The target is a bacterial haloacid dehalogenase-like hydrolase, possibly a single domain of it: MRIGIDFDNTIVCYDEVFCDVAKRWKLVDQNYQGNKHQLRDAIWASSEGDLAWQRLQGKVYGEFMPNAKLFTGCKDFLIFCHAHPEIQVYIVSHKSEYGHYDEKRINLRDAARQWLSDNGLLKLIPAENIFFETTREEKIARIHALHCTHFIDDLIEVLGSPLFPPTVQRFLFQPQVSNERYDGIKQYSNWIEIKNEFFPHHTT

The starting antibody Fv, with heavy (HC) and light (LC) chains each numbered sequentially: VH: EVQLVESGGGLVQPGGSLRLSCAASGFTFSDSLMSWVRQAPGKGLEWVASIDIGDDYTDYADSVKGRFTISADTSKNTAYLQMNSLRAEDTAVYYCARENIATALLSLWGQGTLVTVSS VL: DIQMTQSPSSLSASVGDRVTITCRASQDIDKFLAWYQQKPGKAPKLLIYSAKKLQSGVPSRFSGSGSGTDFTLTISSLQPEDFATYYCQQLQMAPTTFGQGTKVEIK

Predicted starting complex, target first:
Amino acid sequence: MRIGIDFDNTIVCYDEVFCDVAKRWKLVDQNYQGNKHQLRDAIWASSEGDLAWQRLQGKVYGEFMPNAKLFTGCKDFLIFCHAHPEIQVYIVSHKSEYGHYDEKRINLRDAARQWLSDNGLLKLIPAENIFFETTREEKIARIHALHCTHFIDDLIEVLGSPLFPPTVQRFLFQPQVSNERYDGIKQYSNWIEIKNEFFPHHTT
Amino acid sequence: EVQLVESGGGLVQPGGSLRLSCAASGFTFSDSLMSWVRQAPGKGLEWVASIDIGDDYTDYADSVKGRFTISADTSKNTAYLQMNSLRAEDTAVYYCARENIATALLSLWGQGTLVTVSS
Amino acid sequence: DIQMTQSPSSLSASVGDRVTITCRASQDIDKFLAWYQQKPGKAPKLLIYSAKKLQSGVPSRFSGSGSGTDFTLTISSLQPEDFATYYCQQLQMAPTTFGQGTKVEIK
């Protein structure tokens, strides 16, 4: 098995960091309760909201990356994969080097690698198995070049691309419940379900 | 009544020093991003230095690194540009501007203060 | 750093003329471009942000267009108060950079 995994919003949960920074910047009320999607829509409602959202993303993925959290169950999945030498795990991510107008010029890929180290994930996934690509097309080409058998991503735009390799089983990670379904793509809301799907003989 | 007022410009000889001030009013200064932008006579605008007052992060254009220092005093709602080892090419009108933390727009500018570096 | 190149560097026009100023970025800046107006002895004034959006209080005769690397500021019917120098500014990547300016003079 050769498992490719997206990074942002698949391994890393940004909901708390986005809300915390948005409150600090006074883009929303101090009592705001919402996920990243609801927050984007709230910010986009203002006349300058497009600029604000782009800059917020750059800060979250850079300067504030250390405050981001793992999705529950993700580390347990990776520990299981690491214990089985027949399983290869790759991170394949579409990630720019720099955020939109970050005056501190934090390299986003370096921030991501540091976050992986700080959370103990570089012990589970070798650094040579981690790929940050400049474009979505390059990400998809990497998935093909690695001969992935499975790929997990939160974006239907990636998994549903006409360029996506037909030999790769596709898994959509959606922690927020959706009624939309996509032919040939399995959907899961948490990593426990993903582990049970991938390893049905290991059910606890 | 949101405004920025620069002061401290004047005539100075090459190699000399000068400190510019930017007094702020009508907004929260302590969590602002402040910039200095200069304009040489008959020339365009050039970013010089910025400070994130909230965490004291500073950045400088290559042309002024090691010679200029940006700072702020939150008790006085004032940003400063200390200019050392001045050169003739530093002759300009110096503007302070506030950057919107969420959008990076420079929508608030002072009226500028003239610095002339001449023998 | 991203270089911003304006053209023309100056132009002469009459009241009522349609004026077009261009700005080219050295790399893709998407829509993250602002336009400023500056009159002699005055600070720059923000006219347009996000390439096309008018700042509050700016007359509707000003418009912006473009994305990526090529941008245009248009004044549909030049007024006496529009004789000034105009600057573009990129806001895609720090540090912010400006075009060298376009001076609009009375003919």

Nothing here is measured experimentally; the structures and binding effects are all computational predictions.

Design 1 carries LC Y49→F, and the thing to know about it is that it strengthens the predicted interaction with the target. This framework tyrosine lies against target E48, in a loop, and L51, in a helix. Phenylalanine keeps those contacts and also reaches target S47. The hydroxyl has no hydrogen bond to the target to lose, so a plain ring may simply settle better in this setting. This design becomes the current lead.

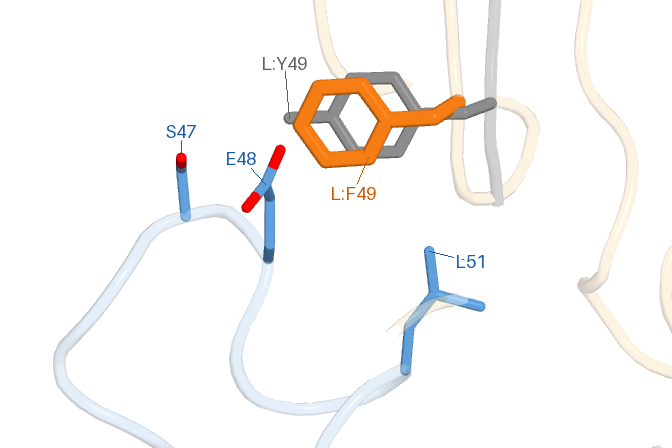
LC Y49→F beside target S47, E48 and L51, with the old side chain in gray, the new one in orange and target residues in blue. Here and below, any dashes link polar atoms that lie close in one sampled model; only those that persist from model to model count as bonds in the text.

Design 2 combines HC D31→Q/I101→Q, which seems to do little to predicted binding. HC 31, in CDR-H1, has no lasting target contact as either residue. In CDR-H3, glutamine rests against target W25 and keeps the backbone hydrogen bond to target R55, just as isoleucine does. Neighboring HC N100 loses its own backbone bond to R55, and LC F49 slips off target L51. A backbone bond needs no particular side chain, which may explain the tolerance at HC 101. Neither change is kept.

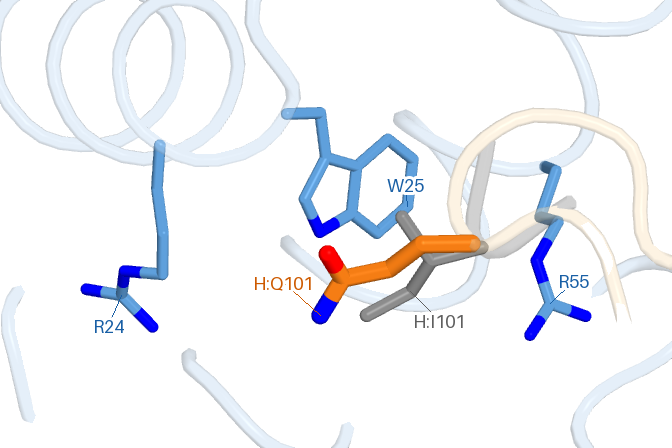
HC I101→Q with target R24, W25 and R55.

Design 3, HC L33→I/L105→F, gives a large predicted loss of affinity. In the current lead, HC L33 in CDR-H1 only grazes target R55 and E103, while HC L105 in CDR-H3 sits against target L51. The changed binder cannot be placed reliably on the target, so there are no new contacts to interpret. A bulky ring could crowd L51, or the branched isoleucine could disturb its own loop, but the pair does not separate these possibilities. Both are dropped.

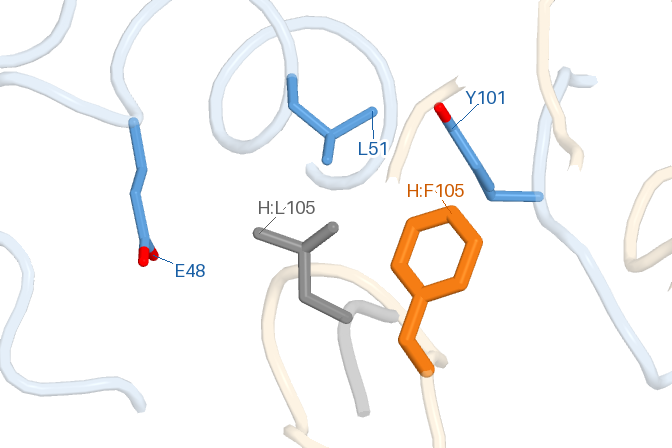
HC L105→F with target E48, L51 and Y101.

If HC D55→Y is introduced, as in design 4, binding is expected to weaken sharply. The CDR-H2 aspartate forms a salt bridge with target K104, although it also sits near the like charge of target E63. Tyrosine gives up that bridge and instead leans on and hydrogen-bonds to target R24. Elsewhere, LC F49 loses target L51 and LC L91 loses target Y101. The bridge appears to be worth more than relief from E63, perhaps because it helps hold the whole binder in position. The aspartate stays.

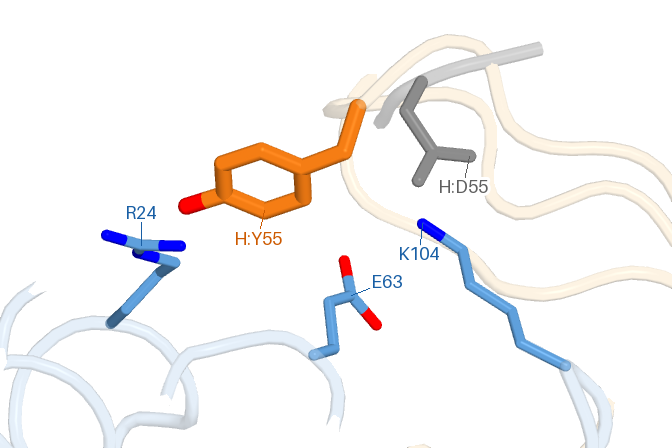
HC D55→Y with target R24, E63 and K104.

Design 5 flags HC L33→A as a possible no-op for predicted affinity. Shortening the leucine removes its glancing contact with target R55 and E103, and LC F49 again loses target L51. This side chain seems to contribute little to the interface, though that does not tell us whether isoleucine is harmless here. The current lead is unchanged.

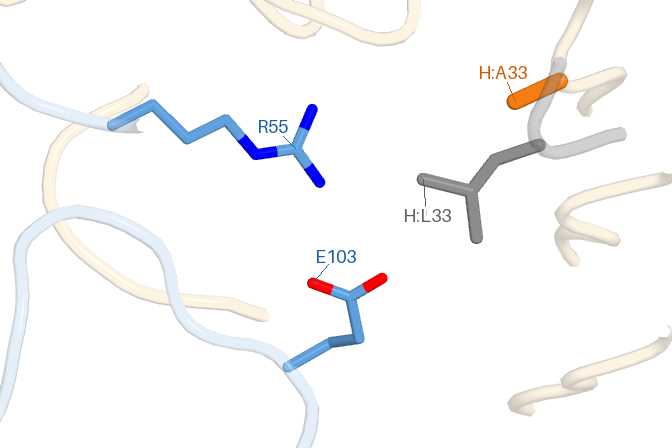
HC L33→A with target R55 and E103.

With LC Q55→H present in design 6, the binder's modelled grip on the target stays about the same. Glutamine and histidine at this CDR-L2 position both just brush target E48. Exchanging polar side chains at the rim creates no firm interaction, which fits the flat result. The change is not carried forward.

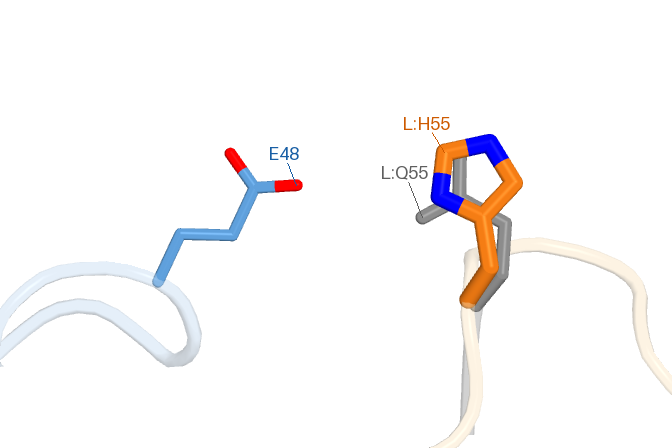
LC Q55→H with target E48.

Design 7 makes HC D31→M, which leaves the predicted interaction essentially alone. The aspartate has no steady partner, and the longer methionine only skims target R24. A salt bridge appears elsewhere, between HC D59 and target R105, without a net benefit. Together with design 2, this suggests HC 31 is too peripheral to matter much. The current lead stands.

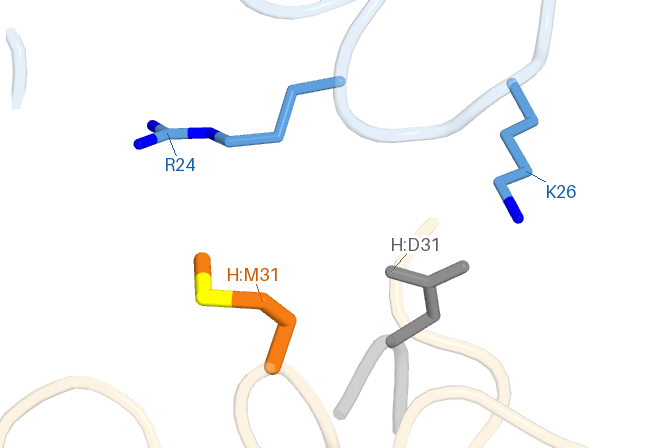
HC D31→M with target R24 and K26.

In design 8, the HC E99→A change seems to help predicted binding. The glutamate at the base of CDR-H3 forms a salt bridge with target R55, whereas alanine makes no lasting target contact, and the HC N100 backbone bond to R55 disappears too. These losses do not explain a gain. One possibility is that the glutamate costs more to bury than its bridge repays; in the starting design it also lies near the like charge of target E103. This becomes the current lead.

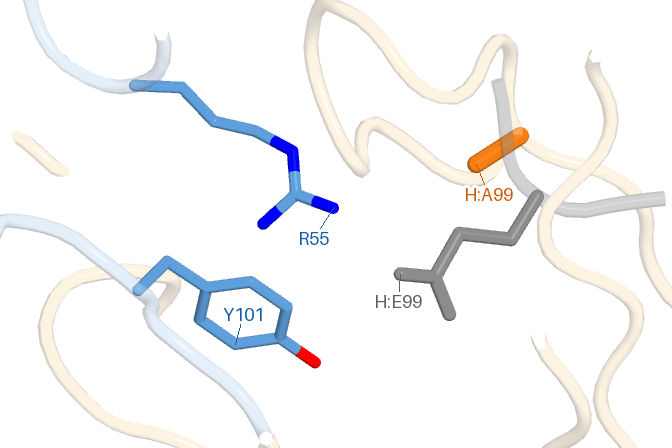
HC E99→A with target R55 and Y101.

Design 9, LC F32→W/Q55→K, gives a predicted affinity gain. The CDR-L1 phenylalanine touches target L51 and Q54 on the helix and H100 in a loop. The broader tryptophan ring keeps these and extends to target D50, which also gains a hydrogen bond from LC S50. Lysine at LC 55 loses the faint contact with target E48 and finds no stable partner. The contacts point toward the tryptophan, but added positive charge near this acidic region could also help, and neither change is tested alone. Both enter the current lead.

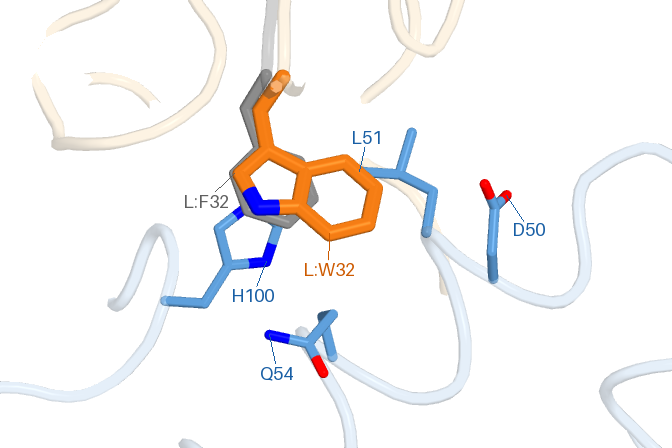
LC F32→W with target D50, L51, Q54 and H100.

If LC F49→Y restores the original tyrosine, as in design 10, binding is expected to stay about the same. Phenylalanine now touches target S47 and E48. Tyrosine adds target L51 and a hydrogen bond to the S47 backbone, but LC K53 loses its bond to that same backbone, so one donor may simply replace another. The advantage of phenylalanine in design 1 therefore seems to depend on its surroundings. The current lead keeps LC F49.

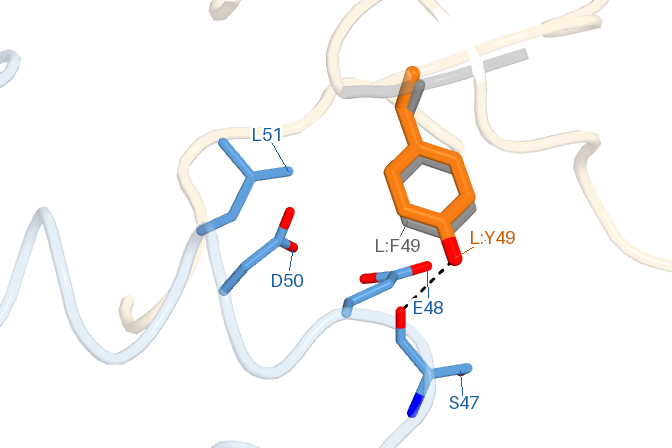
LC F49→Y with target S47, E48, D50 and L51.

Design 11 flags LC K53→S/M93→P for a possible loss of predicted affinity. The CDR-L2 lysine bonds to the target S47 backbone and forms a salt bridge with target D50; the short, neutral serine does neither. In CDR-L3, proline trades methionine's slight touch on target Y101 for contact with target R105, and LC Q92 gains contacts with Y101. Meanwhile HC T103 loses target A52, LC W32 loses D50 and LC F49 loses S47. Removing the lysine is a plausible cause, although proline may also reshape its loop. Neither change is kept.

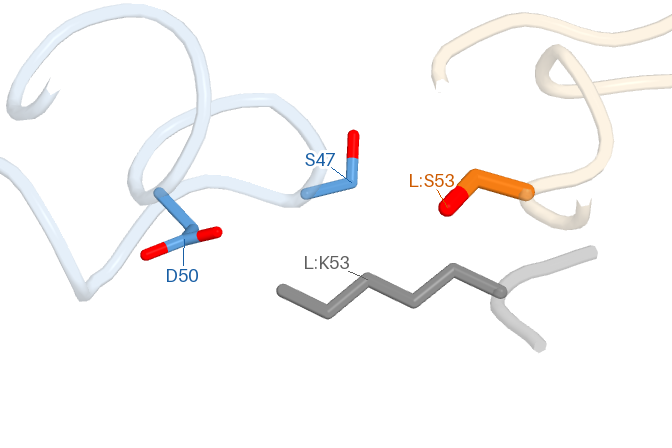
LC K53→S with target S47 and D50.

With HC T103→K/LC F49→M in design 12, the modelled hold on the target loosens greatly. The CDR-H3 threonine fits against target L51 and A52, but lysine leaves that nonpolar patch for target E48. Methionine keeps E48 and loses the ring's contact with target S47. Hydrogen bonds vanish from LC S50 to target D50, LC K53 to target S47 and LC L91 to target H100, and HC D52 moves near the like charge of target E103. Such widespread disruption suggests a shifted binder, though it cannot be assigned to either change alone. The pair is dropped.

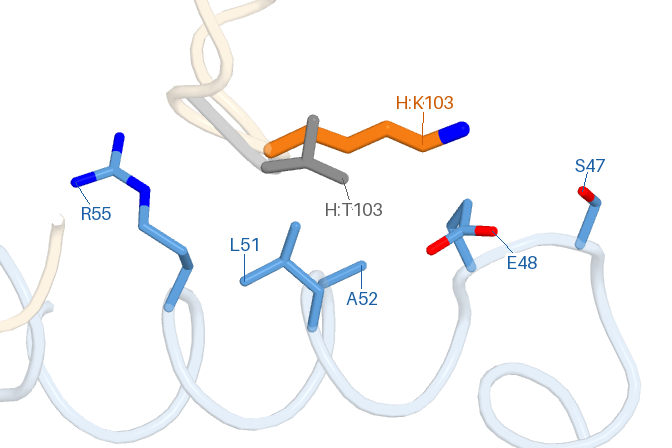
HC T103→K with target S47, E48, L51, A52 and R55.

Design 13 carries HC Y57→E, which greatly weakens the predicted interaction. The CDR-H2 tyrosine lies along target E103 and K104 and hydrogen-bonds to the E103 backbone. Glutamate stays against K104 and forms a salt bridge with it, but abandons E103. LC W32 and LC L91 also lose their contacts with target H100. The ring and its hydrogen bond apparently steady this target loop in a way that an extra charge pair cannot. The tyrosine stays.

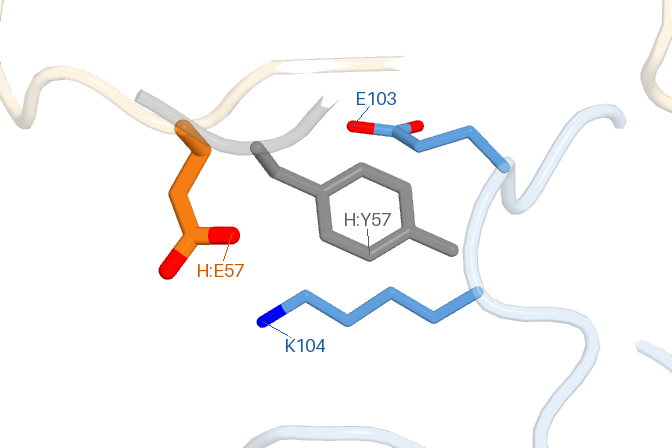
HC Y57→E with target E103 and K104.

In design 14, HC A102→R/LC K53→R seems to hurt predicted binding. Like alanine, arginine at HC 102 touches target W25 and L27, and it adds a hydrogen bond to the W25 backbone. Arginine at LC 53 lies against target D50 and preserves the salt bridge, but loses the bond to the target S47 backbone, while LC F49 also leaves S47. Design 11 likewise loses these S47 contacts, so they may matter. A large charged residue could also suit the nonpolar W25/L27 patch poorly. Neither change is carried forward.

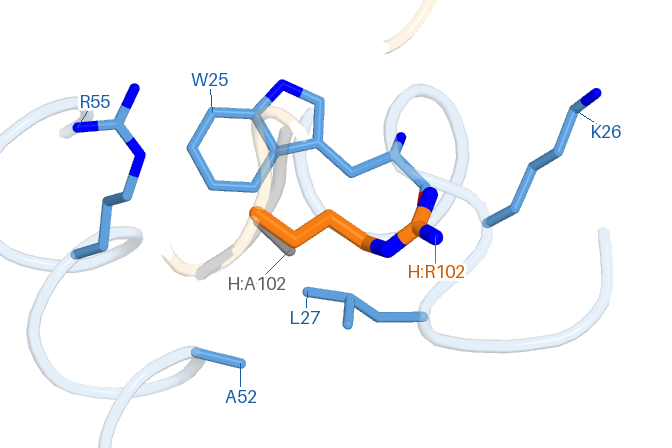
HC A102→R with target W25, K26, L27, A52 and R55.

The best overall is design 9, which carries HC E99→A and LC F32→W/Y49→F/Q55→K. It is predicted to bind far better than the starting design, with moderate confidence in the modelled interface.

Its sequence is: VH: EVQLVESGGGLVQPGGSLRLSCAASGFTFSDSLMSWVRQAPGKGLEWVASIDIGDDYTDYADSVKGRFTISADTSKNTAYLQMNSLRAEDTAVYYCARANIATALLSLWGQGTLVTVSS VL: DIQMTQSPSSLSASVGDRVTITCRASQDIDKWLAWYQQKPGKAPKLLIFSAKKLKSGVPSRFSGSGSGTDFTLTISSLQPEDFATYYCQQLQMAPTTFGQGTKVEIK

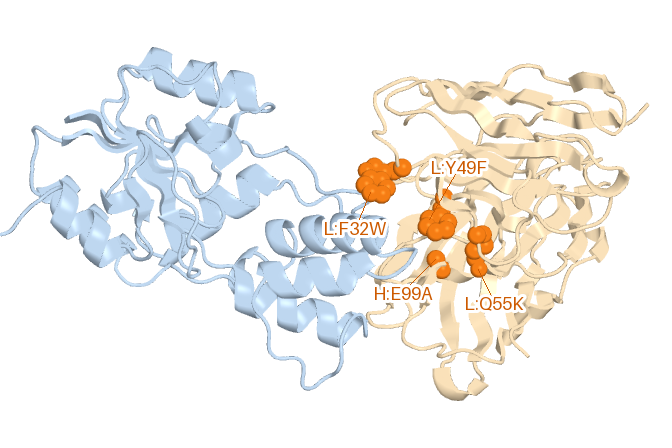
The whole final complex, with the target in pale blue, the binder in pale orange and side chains that differ from the start as orange spheres.

For this target, the predictions favor a binder that grips both the D50–R55 helix and the H100–R105 loop. On the helix side, that means a broad aromatic at LC 32, phenylalanine or tyrosine at LC 49, and lysines at LC 31 and LC 53 facing target D50. The favored CDR-H3 has alanine at HC 99 and keeps compact, uncharged residues at HC 102 and 103 and leucine at HC 105, against target W25, L27, L51 and A52. On the loop side, they favor aspartate at HC 55 for target K104 and tyrosine at HC 57 along target E103, with LC 91, 92, 94 and 96 gathered around target Y101.

HC 31, HC 101 and LC 55 look tolerant, and HC 33 accepts alanine. The predictions argue against giving up the HC 55 charge or the HC 57 ring. Less firmly, because those changes come in pairs, they also disfavor replacing LC K53, losing the LC 49 ring, or putting long charged or bulky side chains at HC 102, 103 and 105. A salt bridge alone is a poor guide here: predicted binding improves when the one at HC 99 is removed and falls when one is added at HC 57.